# Replacements in a nanobody against a DUF7344 domain-containing protein

The target was a DUF7344 domain-containing protein from Natrialbaceae, or possibly one domain of it.

Target sequence: MVVWSTVEALVAIVAAVDETVVHALHSAGALAHTARRRALSILLEREPVGRERLAALLAADEAVPHDDAERIELTLHHEHLPRLEAELFVEYDHRSGDVVLWKEPDAVRESLESV

Starting nanobody, numbered sequentially rather than by an antibody scheme: QVQLVESGGGLVQAGGSLRLSCAASGNILDTNRFGWYRQTPGSQRELVATILNIEETDAGNTNYVDSVKGRFTISGDNAKNTVYLQMSSLKPEDTAVYYCNLKLLDRVEELTYNYWGQGTQVTVSS

The two are predicted to dock like this:
């Protein structure tokens, strides 16, 4: 009886944690790459930031692995900005290259602190 | 200085429709972002829909949170500096205060000026 009660309790806990874990995994996945975290930190201080300028700032950032700005810009365009946009962190205008925050700044700070 | 005036909120039965309007007064820049946010008590404001520059009507200029896709449509009227949120197939879960947001982008200073309306209540009853 205790074994069956324990299993039912664990299933309920896992179900509730599972939904929370899915949300945390989506946010953690969006924030798993240092360049994406640093891009959000830049946007908390200044926005809009153009894709080319954001790449230059990341290339100069000592926390980001050394790479040239042109390669970082391509990776921003094809991977990082789309991933941040999918989780509603940023709005990325492909035409102008402008990037702005969608989430409230406090929500972004909270997400960065939990990684 | 920009002011936003929202209108069109109210009480509606589930399955019904409402159209929100947000008129901007003052000088808006060519590069602007209108958005609709909503908030329930005790929660953070949630993005609902955005439109990139109301002068462009391309479908690629709009974005929606998943929970409203297919039900809500954001559109603009550049001549009136006005953005709309057409809400259809309303659910009780859509009950919230809806806020209009306007972002004016200054690329030189890297500053975004955010303007918010006072909010309009939308209540969806079963």
């Amino acid at each position: 009886m205790v074994v069956w009660s324990t299993v039912e309790a664990l299933v309920a806990i896992v179900a509730a944690v599972d939904e929370t874990v899915v949300h945390a995994l989506h946010s953690a996945g969006a924030l798993a790459h240092t360049a994406r975290r640093r891009a959000l930190s830049i946007l908390l201080e200044r926005e809009p930031v153009g894709r080319e300028r954001l790449a230059a700032l990341l290339a100069a950032d000592e926390a980001v692995p050394h790479d040239d700005a042109e390669r970082i810009e391509l990776t921003l365009h094809h991977e990082h900005l789309p991933r941040l946009e999918a989780e509603l962190f940023v709005e990325y205008d492909h035409r102008s290259g402008d990037v702005v925050l969608w989430k409230e700044p406090d929500a972004v700070r909270e997400s960065l602190e939990s990684v | 200085q920009v002011q936003l005036v929202e209108s069109g909120g109210g009480l509606v039965q589930a399955g019904g429709s409402l159209r929100l309007s947000c008129a901007a007064s003052g000088n808006i820049l060519d590069t602007n972002r209108f958005g609709w946010y909503r908030q329930t008590p005790g929660s953070q404001r949630e993005l609902v829909a955005t439109i990139l520059n109301i002068e462009e009507t391309d479908a690629g200029n709009t974005n929606y949170v998943d929970s409203v896709k297919g039900r809500f449509t954001i559109s603009g009227d550049n001549a009136k500096n006005t953005v709309y949120l057409q809400m259809s197939s309303l659910k009780p879960e859509d009950t919230a205060v809806y806020y209009c947001n306007l972002k004016l982008l200054d690329r030189v200073e890297e500053l975004t000026y955010n303007y918010w309306g006072q909010g309009t209540q939308v209540t969806v009853s079963s």

All structures and binding changes were computed, not measured, and reflect how favorably each variant's interface was predicted.

## 1. L105F

In the nanobody's CDR3, L105 rested against target P48 and V100. With phenylalanine in its place, the modelled interface deteriorated, and the starting design remained the parent. The ring kept both contacts and reached target E47, while binder L52 gained contact with target V100. However, binder E110 and L111 lost their backbone hydrogen bonds to target E47, and binder R107 no longer packed against target D98. The larger side chain probably displaced the neighboring stretch of CDR3.

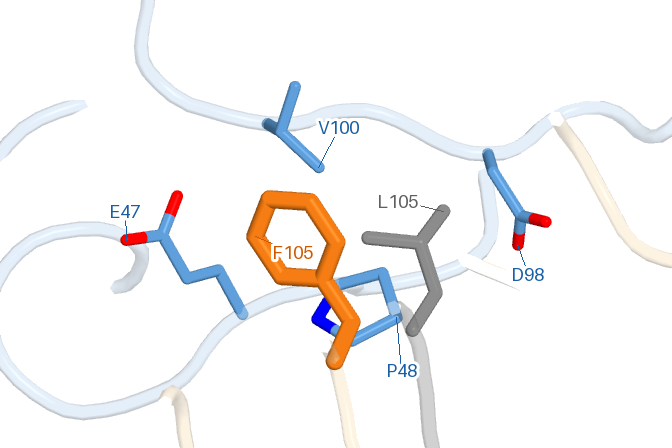
L105F with target E47, P48, D98 and V100; close-ups show the old side chain in gray, the new one in orange and target residues in blue. In every panel, a dashed line is a polar contact in that particular model; some don't hold up in repeat predictions, and the text doesn't count them.

## 2. R107Q

Binder R107, also in CDR3, lay against target D98 and formed a salt bridge with it. The glutamine variant was a far poorer predicted binder and was dropped. It could not be placed reliably on the target. Glutamine can donate hydrogen bonds but is shorter and neutral, which suggests that the charge or reach of arginine mattered beside this aspartate.

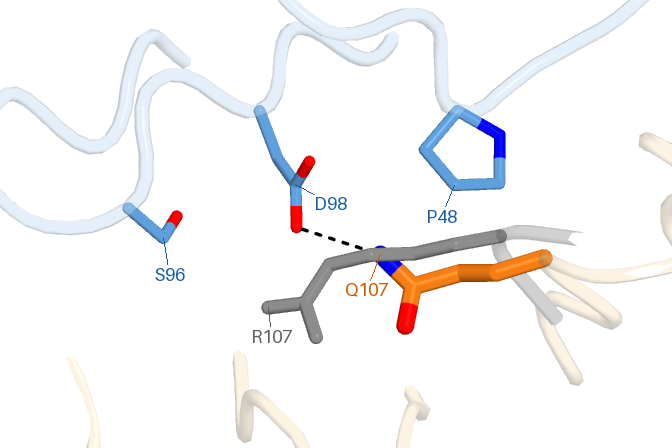
R107Q with target P48, S96 and D98.

## 3. R33L+L52V+D106N+R107K

In the parent, CDR1 residue R33 formed salt bridges with target E91 and D93, and CDR2 residue L52 leaned on the same pair. In CDR3, D106 grazed target P48 and R107 paired with target D98. The predicted effect was strongly negative, and the parent was kept. No dependable binding arrangement emerged. Removing the charge of R33 and shortening the side chains at 52 and 107 could each have contributed, but their effects could not be separated.

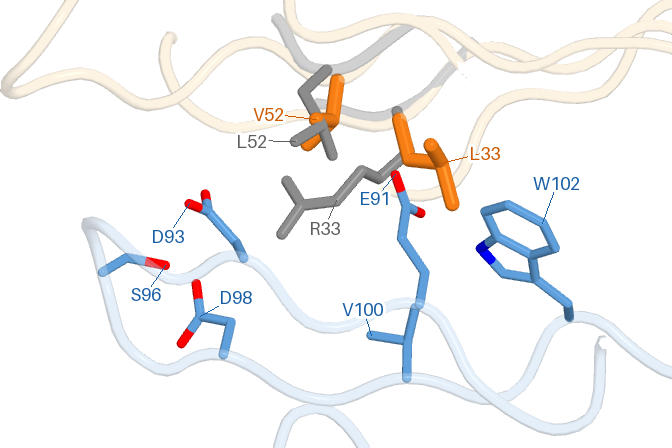
R33L and L52V laid onto the parent's pose, with target E91, D93, S96, D98, V100 and W102.

## 4. T50V+L105V+E110D+T112D

Binder T50, in CDR2, touched target W102, and binder L105 touched target P48 and V100. Further along CDR3, E110 formed salt bridges with target R46 and R53, and both E110 and T112 hydrogen-bonded to the backbone of target E47. Predicted affinity was much lower, so none of these replacements was retained. The variant's position on the target was uncertain. Possibly the shorter D110 could not reach the arginines, or D112 was repelled by target E47, although neither was tested alone.

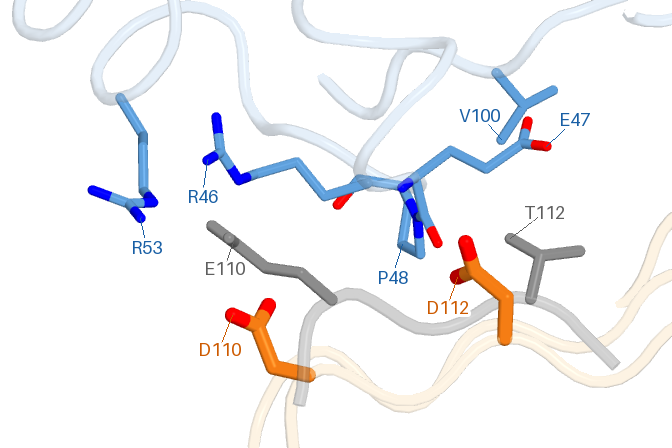
E110D and T112D laid onto the parent's pose, with target R46, E47, P48, R53 and V100.

## 5. R33Q+L105F+D106H+R107P

This variant replaced binder R33 and R107, the salt-bridge partners of target E91, D93 and D98, along with binder L105 and D106 near target P48. The combination was predicted to be very harmful and was discarded. It gave no credible pose from which to read contacts. L105F and a different replacement of R107 had each been unfavorable alone, and proline may also have restricted the CDR3 backbone.

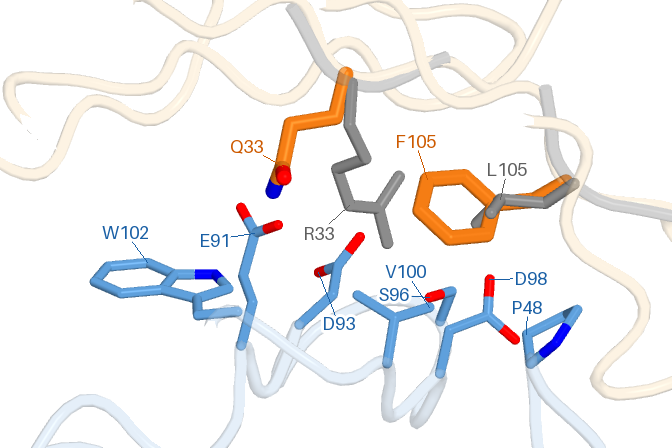
R33Q and L105F laid onto the parent's pose, with target residues including P48, E91, D93 and V100.

## 6. L52Q

Glutamine replaced binder L52, which sat against E91 and D93 on a target strand. The variant was a poorer predicted binder, leaving the parent unchanged. Q52 touched target E91 and hydrogen-bonded to it, but lost contact with target D93. The new bond apparently did not repay the lost leucine packing and the cost of removing water from an amide.

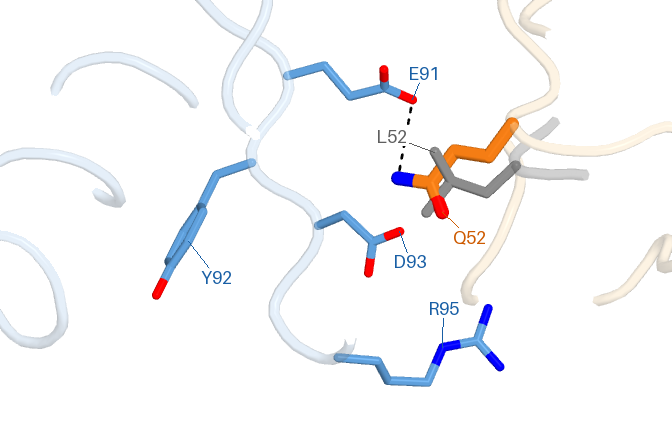
L52Q with target E91, Y92, D93 and R95.

## 7. T112S

CDR3 residue T112 lay against target E47, with a backbone-to-backbone hydrogen bond and a further bond to that residue's backbone. With serine, the modelled interface improved, and this variant became the parent. S112 preserved the packing and backbone pairing, but its other hydrogen bond now went to the side chain of E47. Losing the methyl group may have freed the hydroxyl to adopt a more favorable orientation.

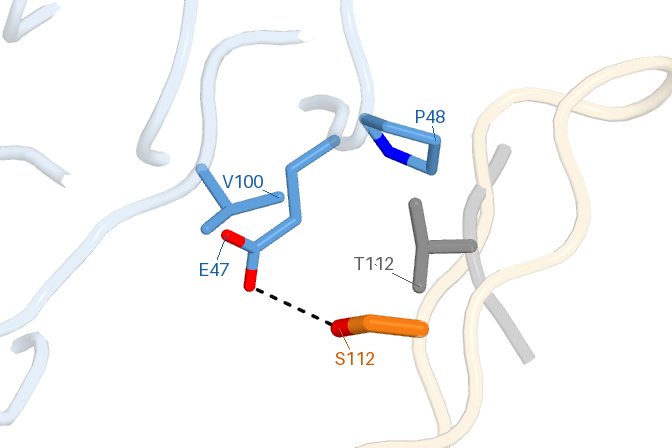
T112S with target E47, P48 and V100.

## 8. K103R

In the new parent, CDR3 residue K103 packed against target E47, formed a salt bridge with it and hydrogen-bonded to the backbone of target L101. Arginine left predicted affinity about the same and was not adopted. R103 reproduced these interactions, so either long, positive side chain seemed adequate. Hydrogen bonds also appeared from binder R33 to the target W102 backbone and from binder N63 to target E91, without evident benefit.

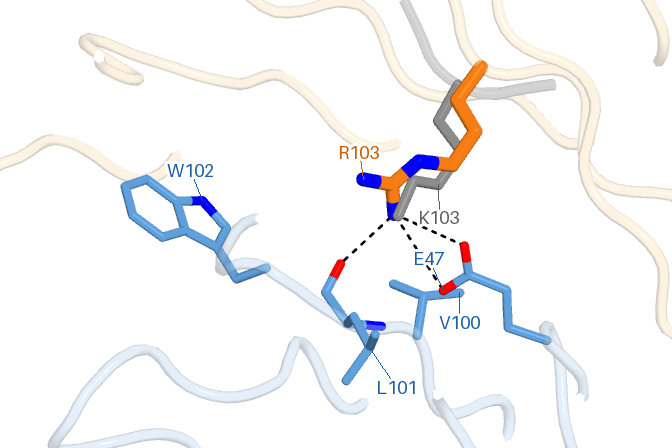
K103R with target E47, V100, L101 and W102.

## 9. T57N

Binder T57, in CDR2, had no consistent contact with the target. Asparagine was predicted to be helpful and was carried forward with T112S. N57 made no stable contact either, but binder N53 gained hydrogen bonds to target R95 and S96, and binder T50 now touched target E91. Binder R107 lost contact with target P48. The benefit was probably indirect, arising from a change in how CDR2 settled on the target.

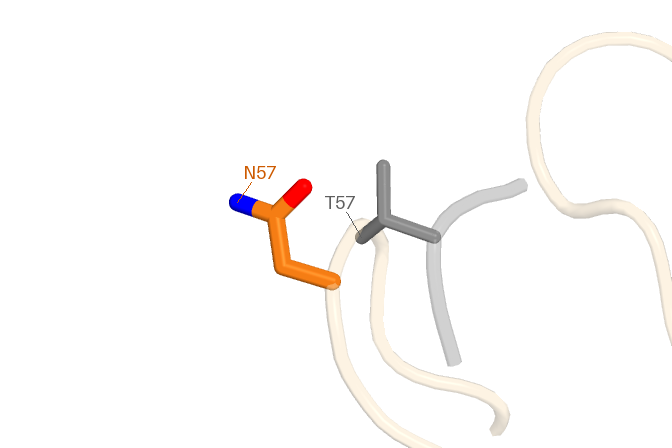
T57N, with no target residue close enough to be drawn.

## 10. D58Y

The adjacent CDR2 residue, D58, likewise lacked a steady partner on the target. The predicted effect of tyrosine was roughly neutral, and the parent stayed as it was. Y58 hydrogen-bonded to target D93 and lay against target D93 and R95. Meanwhile, binder N53 and E55 lost their contacts with R95, and E55 no longer sat near the like-charged D93. The gains and losses appeared to cancel.

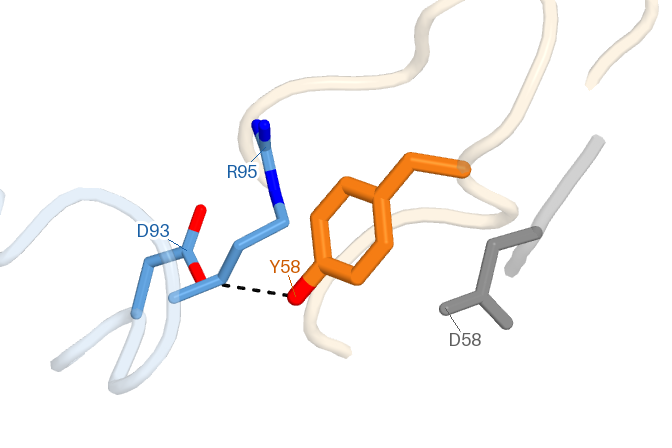
D58Y with target D93 and R95.

## 11. L52D

Binder L52, still resting on target E91 and D93, was changed to aspartate. The modelled interface deteriorated sharply, and leucine was retained. The variant had no well-defined position on the target. A carboxylate beside these acidic residues would be expected to repel them. Together with L52Q, this suggested that the site preferred nonpolar packing despite its charged surroundings.

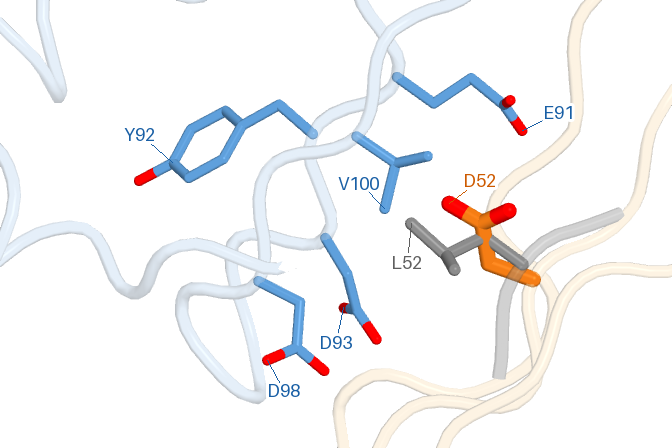
L52D laid onto the parent's pose, with target E91, Y92, D93, D98 and V100.

## 12. I54S+V108D+E109V+L111F

Binder I54 in CDR2 and V108 and E109 in CDR3 had no persistent target contacts, while binder L111 paired with target E47 through their backbones. Predicted affinity was higher, and the variant became the parent. F111 kept the backbone bond, S54 only brushed target D93, S96 and D98, and D108 and V109 made no steady contact.

Elsewhere in CDR2, N57 gained packing and a hydrogen bond with target D93, and E56 met target S96. Binder L52 and N53 lost contacts with D93, and N53 also lost its bond to target R95. This rearrangement may have helped, but no single replacement could be credited.

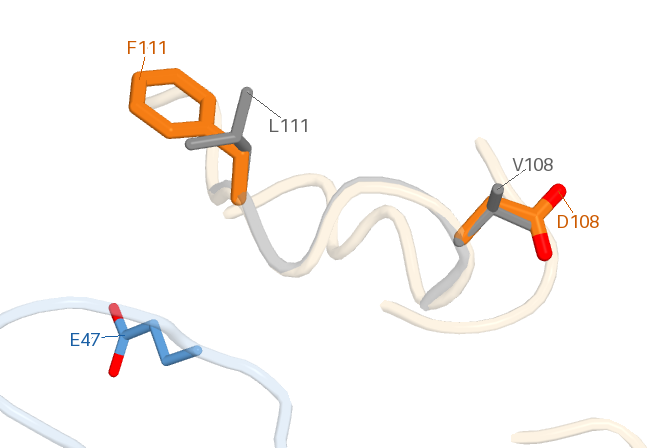
L111F and V108D with target E47.

## 13. T31Y+R33M+L104D+L105F

In the parent's CDR1, T31 skimmed target D98 and R33 formed a salt bridge with target E91. In CDR3, L104 had no regular contact and L105 sat on target P48 and V100. The variant was a much poorer predicted binder and was set aside. Y31 packed against target P48 and D98, M33 touched target W102 instead of E91, and F105 again reached target E47. Binder T50 lost its contacts with E91, and binder L52 lost target V100. The missing salt bridge and the previously unfavorable L105F were plausible contributors.

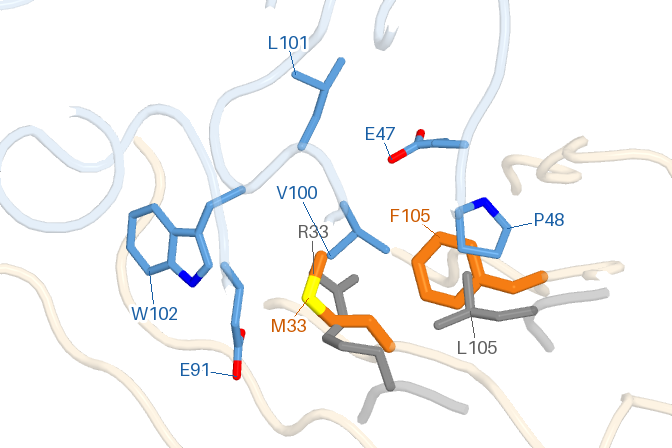
L105F and R33M with target E47, P48, E91, V100, L101 and W102.

## 14. D30S+T31L+R33L+K103R

Binder D30, in CDR1, had no steady target contact, and T31 lightly touched target D98. Binder R33 and K103 formed salt bridges with target E91 and E47, respectively. The predicted effect was strongly negative, so the parent was kept. L31 packed against target P48 and D98, and R103 maintained its salt bridge. L33 touched E91 but could not pair with its charge, and binder N57 lost its hold on target D93. Because K103R alone had seemed harmless, the CDR1 replacements were the likelier cause, perhaps through the lost charge.

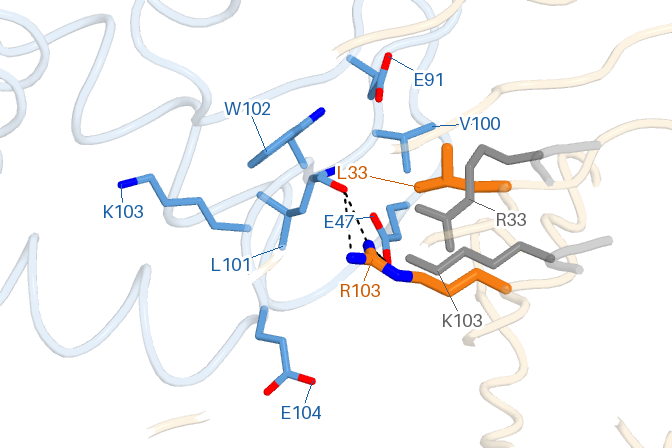
Binder K103R and R33L with target residues including E47, E91, L101 and W102.

## 15. L105R

Arginine replaced binder L105 at its contact with target P48 and V100. This was predicted to be highly harmful and was not carried forward. No trustworthy complex was obtained. A long, charged side chain probably suited this small nonpolar patch poorly, despite the acidic residues nearby. As with L105F, the result pointed to a site fitted to leucine.

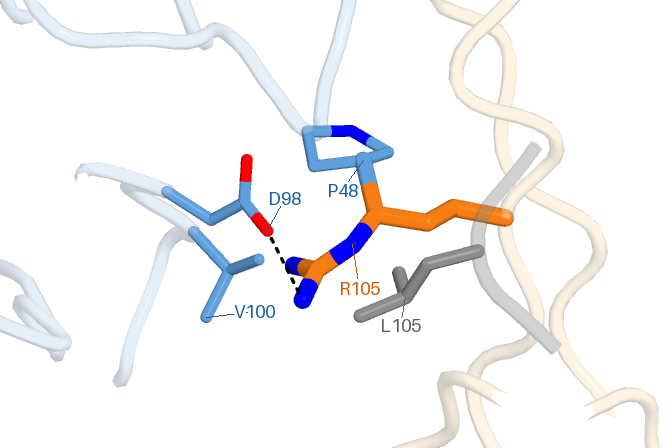
L105R with target P48, D98 and V100.

## Final design and target preferences

The best design was variant 12, which carried I54S+T57N+V108D+E109V+L111F+T112S. It was a far better predicted binder than the starting nanobody, and its interface was modelled with confidence.

Final sequence: QVQLVESGGGLVQAGGSLRLSCAASGNILDTNRFGWYRQTPGSQRELVATILNSEENDAGNTNYVDSVKGRFTISGDNAKNTVYLQMSSLKPEDTAVYYCNLKLLDRDVEFSYNYWGQGTQVTVSS

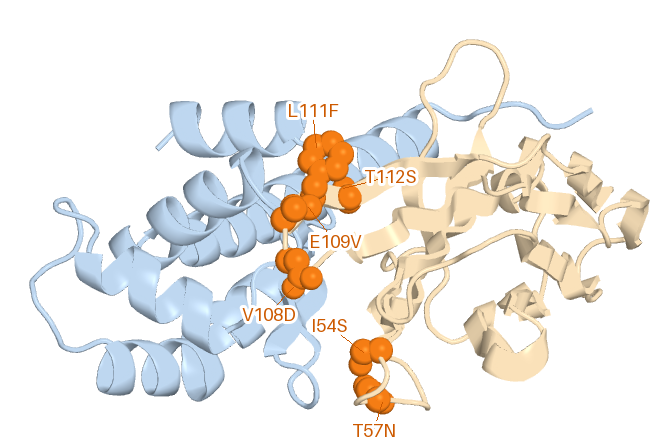
The final complex, with the target in pale blue, the binder in pale orange and side chains that differ from the start as orange spheres.

The predictions favored complementary charges: binder R33, K103 and R107 opposite target E91, E47 and D98, respectively, and binder E110 opposite target R46 and R53. Arginine served about as well as lysine at 103. The evidence for R107 was direct, whereas R33 and E110 were replaced only in combinations.

They also favored leucine at binder positions 52 and 105, and backbone pairing of binder residues 110–112 with target E47, with serine preferred to threonine at 112. In the final model, binder L47, T50 and V65 lay against target W102, while binder N57 hydrogen-bonded to target D93 and framework N61 and N63 to target E85.

The predictions argued against removing the interface arginines, placing glutamine or aspartate at 52, and placing phenylalanine or arginine at 105. Added contacts alone did not ensure higher predicted affinity. The gains came from a small change at 112 and from loop positions whose side chains had made little contact, with the main anchors left in place.